# A minibinder against alcohol dehydrogenase

Target, alcohol dehydrogenase: MKAAVFYEPGGPEKIQIAEVPDPQVGPEQVLVKIKACALNHFDLLVLMESDPATFSFPFWGGADISGIVVETGNSVSQFNPGDCVVINPGLSCGSCEHCLAGEESQCNDYGIIGDTVPGGFAEYIAVDQNNLLKLPDHVTFVEAAAVPLVFQTAWRALMTQAGIQSGEDVLILGASGGVGSAGIQIAKLAGANVYAVTSTPEKASLARTLGADHILDRTSGDIWKELAELTDHRGVDAVLENVGAATWSQSLRSLVKGGRLVTCGRTTGAQAETDIKLIFWNQLQIIGSTMANNKEFSDVMTQFFQGELKPVIDSVYPLEQAREAYQRLEAGEHFGKVIIKINAD

Starting binder, 89 residues: DELERIRRENRRLRELLDRALDDPEAADAALDEAEALLAEPDNFGFISPQTLRSIREAAADRSPRLAERIDRIVTFIADRRLMSRLSAI

The site combined a target helix carrying Phe42, Leu45, Val46 and Glu49 with several loops, notably Asp51 to Phe55 and Asp109 to Thr116. The binder's helix 1 and the loop before helix 3 lay along the first of those stretches. Its helix 4 reached the second stretch and the target helix, and its terminal Ile89 rested against the target's Leu149, Thr153 and Val179.

All structures here were predicted, and all effects on binding were computed from them rather than measured.

## Helix 1, helix 4 and the acidic loops

Trial 1 mutated binder arginine 11 to histidine and threonine 75 to arginine, and was computed to be neutral. His11 hydrogen-bonded to the target's Asp51 where arginine had made a salt bridge, while Arg75 formed a new salt bridge with the target's Asp109. The binder's Arg7 and Arg81 lost hydrogen bonds to the target backbone. Gains and losses may have cancelled, and the starting design stayed.

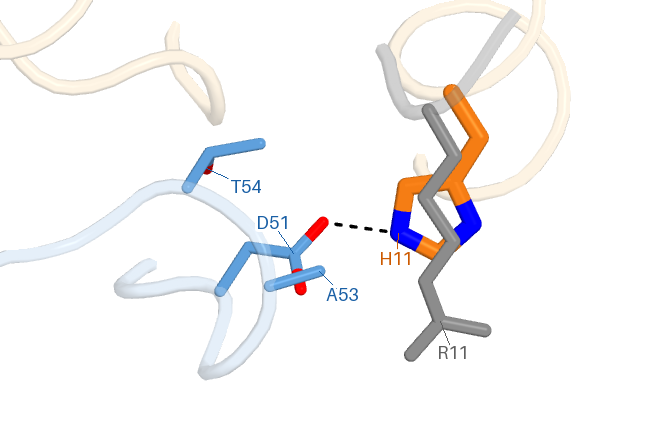
Arginine 11 to histidine near target Asp51, Ala53 and Thr54, with the old side chain gray, the new one orange and target residues blue. Each close-up shows one of several predicted models, with close polar atoms joined by dashes; the text goes by what most predictions agree on, which may be fewer bonds.

In trial 2, glutamine 50 to phenylalanine with leucine 82 to lysine was computed to be strongly unfavorable. Gln50 had only grazed the target, but Leu82 had sat against its Tyr110, Gly111 and Ile112. The mutant could not be placed reliably, leaving no new contacts to read. A charge on that largely nonpolar patch is the likelier culprit, though the phenylalanine may have contributed.

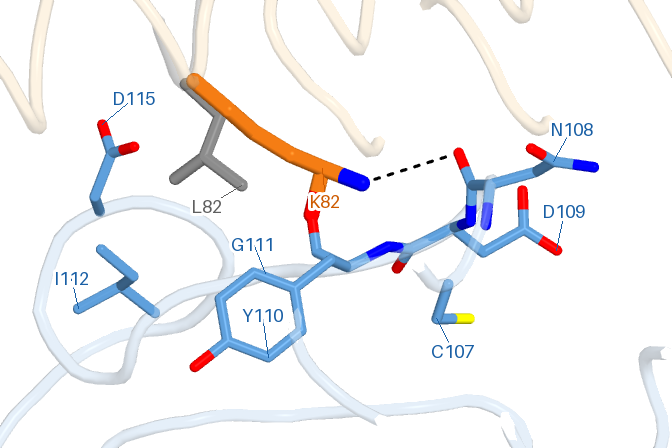
Leucine 82 to lysine beside target Tyr110, Gly111 and Ile112.

Leucine 13 to alanine and aspartate 79 to serine, in trial 3, made essentially no computed difference and were not kept. Neither position held a lasting contact with the target, before or after. A backbone hydrogen bond between binder Ser87 and target Arg266 disappeared without evident cost.

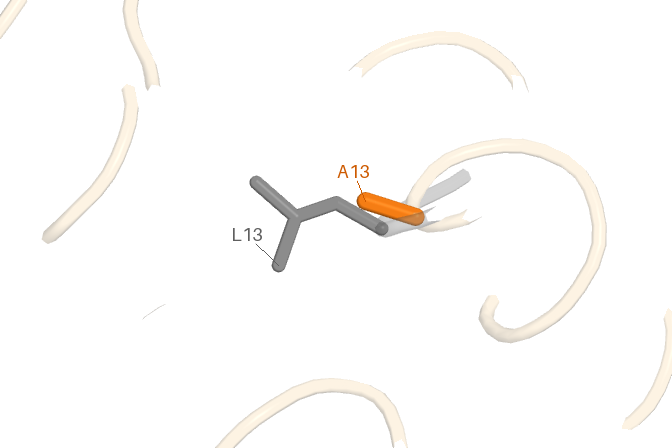
Leucine 13 to alanine, with no target residue near enough to draw.

Trial 4 paired asparagine 10 to aspartate with arginine 53 to glutamine, and the computed effect was unfavorable. The original residues had only brushed the target's Thr54 and Thr116, respectively, and the mutant's docking was uncertain, so contacts explain little. Both mutations made the binder more negative, which may suit this acidic site poorly.

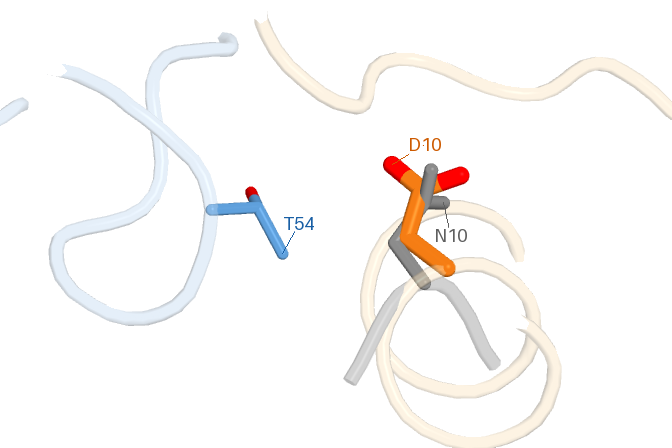
Asparagine 10 to aspartate near target Thr54.

Trial 5, leucine 82 to valine with arginine 85 to alanine, was computed to be unfavorable as well. Arg85 had laid its long side chain across the target's Phe42, Leu45 and Val46 and made salt bridges with its Glu49 and Asp115. No dependable complex emerged for the mutant. Shortening both side chains probably left too little to fill the space under helix 4.

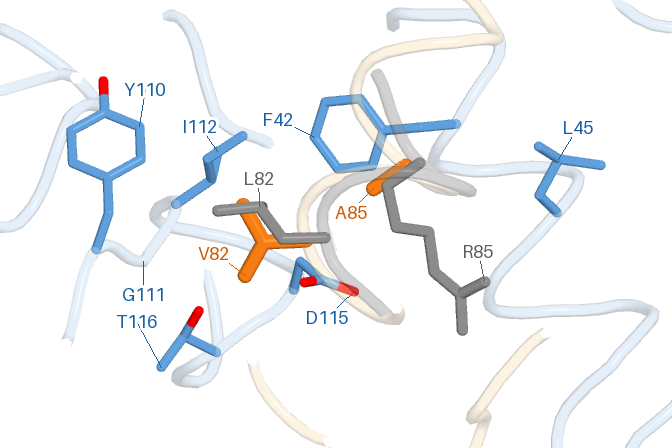
Arginine 85 to alanine and leucine 82 to valine, with target Phe42, Leu45, Tyr110, Ile112 and Asp115.

## The binder's tail and the target helix

For trial 6, arginine 14 to tyrosine and alanine 88 to glutamate were together computed to be favorable. Tyr14 leaned on the target's Thr54, as the arginine had. Ala88 had scarcely reached the target's His41, whereas the longer glutamate lay against it and formed a hydrogen bond. That contact plausibly explains the gain, although the mutations were not tested apart. This became the best design so far.

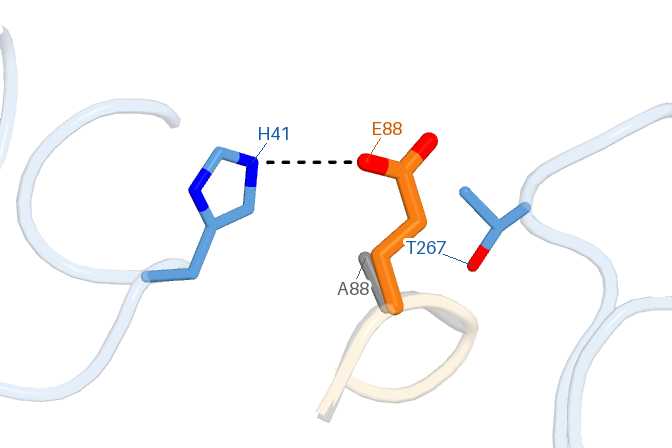
Alanine 88 to glutamate beside target His41 and Thr267.

Trial 7 changed phenylalanine 46 to tryptophan and leucine 82 to phenylalanine, with a strongly unfavorable computed result. Binder Phe46 had rested on the target's Glu49 and Asp51, its backbone bonded to target Thr54. The mutant had no trustworthy binding mode. Either larger side chain could have crowded the interface, the one at 82 by overfilling the space beside target Ile112.

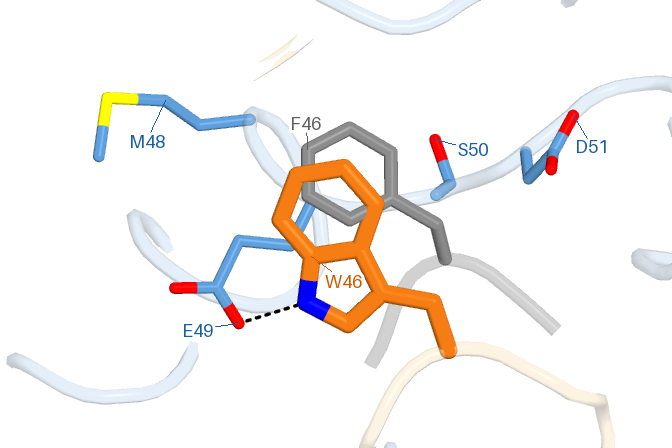
Phenylalanine 46 to tryptophan near target Met48, Glu49, Ser50 and Asp51.

In trial 8, arginine 7 to glutamate, arginine 81 to leucine and arginine 85 to leucine were computed to be strongly unfavorable, and the binder's placement became uncertain. The mutations removed the salt bridges from Arg81 and Arg85 to the target's Asp115, and from Arg85 to its Glu49. They also put an acid near the target's Asp51. So large a charge shift probably hurt, but no single mutation can be blamed.

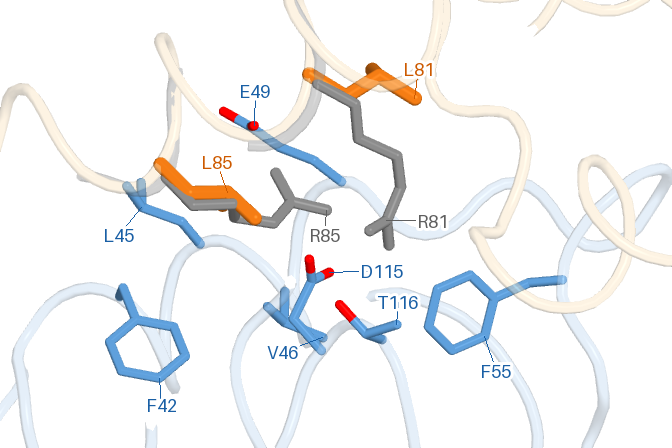
Arginines 85 and 81 to leucine, with target Phe42, Leu45, Val46, Glu49 and Asp115.

Arginine 7 to tryptophan with arginine 85 to lysine, trial 9, came out as unfavorable in the computation. Trp7 spread over the target's Pro9 and Ser50 to Pro52, which arginine had at most skimmed. Lys85 kept the salt bridge to target Glu49 but lost contact with target Phe42 and Asp115. Binder residues 46 and 48 also lost their backbone hydrogen bonds to target Thr54. These losses apparently outweighed the added packing.

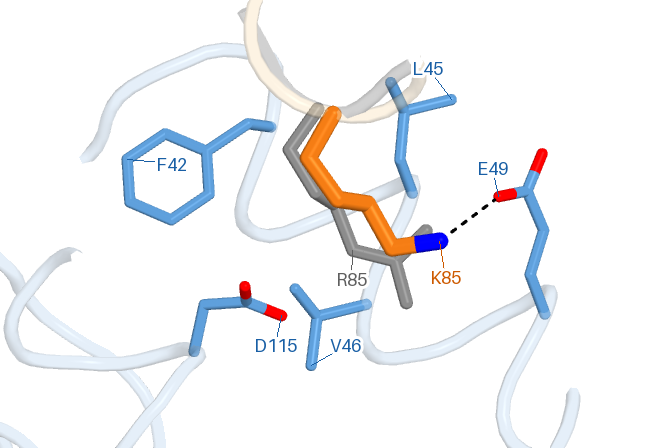
Arginine 85 to lysine among target Phe42, Leu45, Val46, Glu49 and Asp115.

## Around the target's Thr54 loop and Phe42

Trial 10 combined phenylalanine 46 to tyrosine, isoleucine 47 to tyrosine and glutamate 88 to leucine, and was computed to be unfavorable. Tyr46 kept the target's Glu49 but no longer packed against its Asp51, while Tyr47 settled on target Thr54. Leu88 still touched target His41 but could not hydrogen-bond to it. This fits a preference for a polar partner there, without proving it.

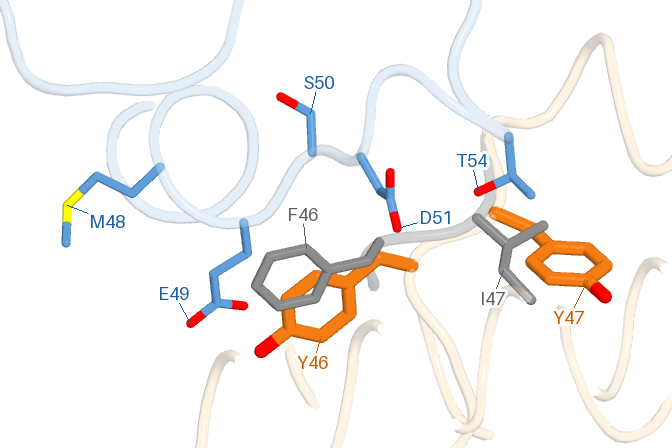
Phenylalanine 46 and isoleucine 47 to tyrosine, near target Glu49, Asp51 and Thr54.

Serine 48 to glycine and arginine 85 to tryptophan, in trial 11, were computed to be favorable. Gly48 gave up the serine's side-chain contacts but kept the backbone hydrogen bond to target Thr54. Trp85 covered the target's Phe42, Leu45 and Val46 and hydrogen-bonded to its Asp115. Elsewhere, binder Phe46 lost contacts, while binder Arg56 regained a salt bridge with target Asp109. Position 85 evidently did not need a charge, and covering the nonpolar patch may have mattered more. Both mutations were carried forward.

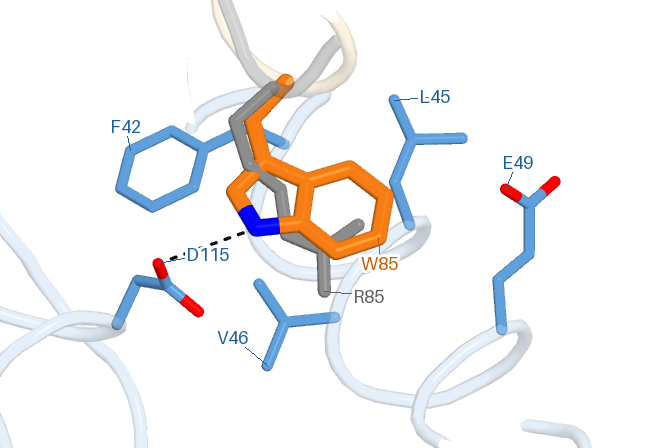
Arginine 85 to tryptophan against target Phe42, Leu45, Val46, Glu49 and Asp115.

Trial 12 introduced proline 49 to alanine, isoleucine 77 to valine and aspartate 79 to serine, a set computed to be strongly unfavorable. Binder Pro49 had fitted against the target's Phe55, Asp115 and Thr116, and alanine retained only Thr116. Helix 1 also lost packing along target Asp51 to Thr54, though binder Phe46 gained contacts. Positions 77 and 79 made no regular target contact, and Ser79 had been tolerated in trial 3. Suspicion therefore falls on losing the rigid proline at the start of helix 3, although Val77 could have disturbed the fold.

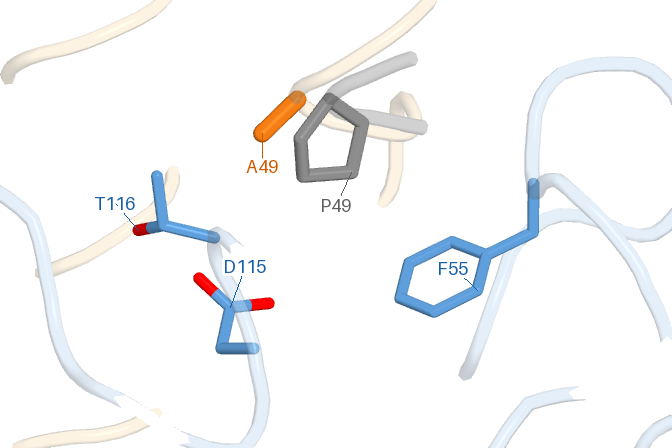
Proline 49 to alanine beside target Phe55, Asp115 and Thr116.

In trial 13, the computed effect of threonine 51 to isoleucine with serine 84 to leucine was favorable. Binder Thr51 had hydrogen-bonded to the backbone of target Thr54, and isoleucine instead packed against that residue and target Phe55. Leu84, like the serine, only grazed target Arg266. The new nonpolar contact is the likelier source of the gain, which came despite hydrogen bonds lost elsewhere. The pair joined the best design so far.

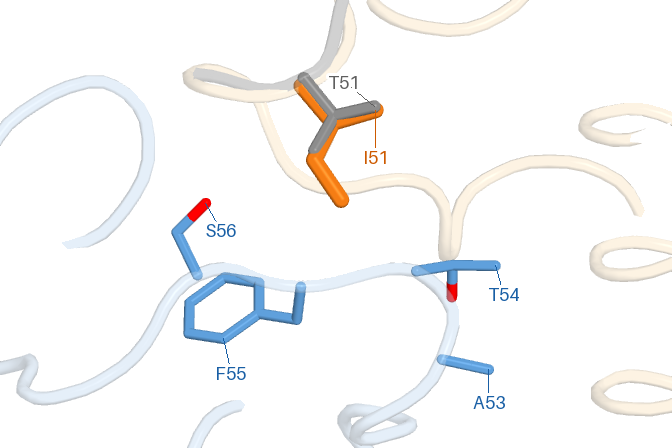
Threonine 51 to isoleucine near target Ala53, Thr54, Phe55 and Ser56.

Trial 14 made leucine 3 to phenylalanine, aspartate 61 to glycine and tryptophan 85 to leucine, and was computed to be favorable. Phe3 added the target's Leu45 to an existing contact with its Glu49, while position 61 stayed out of the interface. Leu85 lost the hydrogen bond to target Asp115 but covered the same nonpolar patch. Salt bridges appeared from binder Glu2 to target Arg266 and from binder Arg7 to target Glu49. All three mutations were kept. Leu85 had also been in trial 8, which suggests that the trouble there involved losing Arg7 or Arg81.

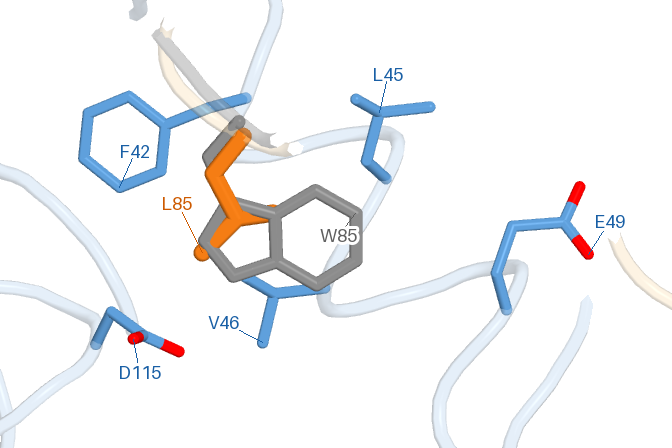
Tryptophan 85 to leucine against target Phe42, Leu45, Val46, Glu49 and Asp115.

## What the site asks of a binder

The best design overall combined trials 6, 11, 13 and 14. It was computed to be far more favorable than the start, with a confidently predicted interface.

Final binder: DEFERIRRENRRLYELLDRALDDPEAADAALDEAEALLAEPDNFGFIGPQILRSIREAAAGRSPRLAERIDRIVTFIADRRLMLLLSEI

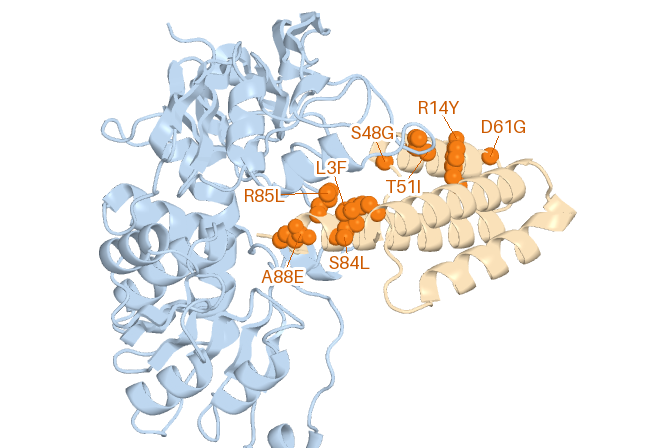
The final complex, with the target pale blue, the binder pale orange and side chains that differ from the start as orange spheres.

The predictions favor a nonpolar center with charged partners around it, though every trial changed several residues at once. At the center, they favor leucine or tryptophan at binder position 85 over the target's Phe42, Leu45 and Val46, and leucine at 82 against its Tyr110 to Ile112. Binder Leu86 and Ile89 extended this packing but were never varied. Along the target's Thr54 and Phe55, they favor a backbone hydrogen bond from binder residue 48, where glycine sufficed, with proline at 49 and isoleucine at 51.

Around the edge, the favored design kept binder arginines 7, 11, 56 and 81 facing the target's Glu49, Asp51, Asp109 and Asp115, respectively. It also had glutamate at 88 for target His41 and aromatic rings at 3 and 14. The predictions argue against stripping several positive charges from the interface, replacing Leu82 with a charged, shorter or bulkier residue, putting alanine or lysine at 85, enlarging Phe46, or giving up Pro49.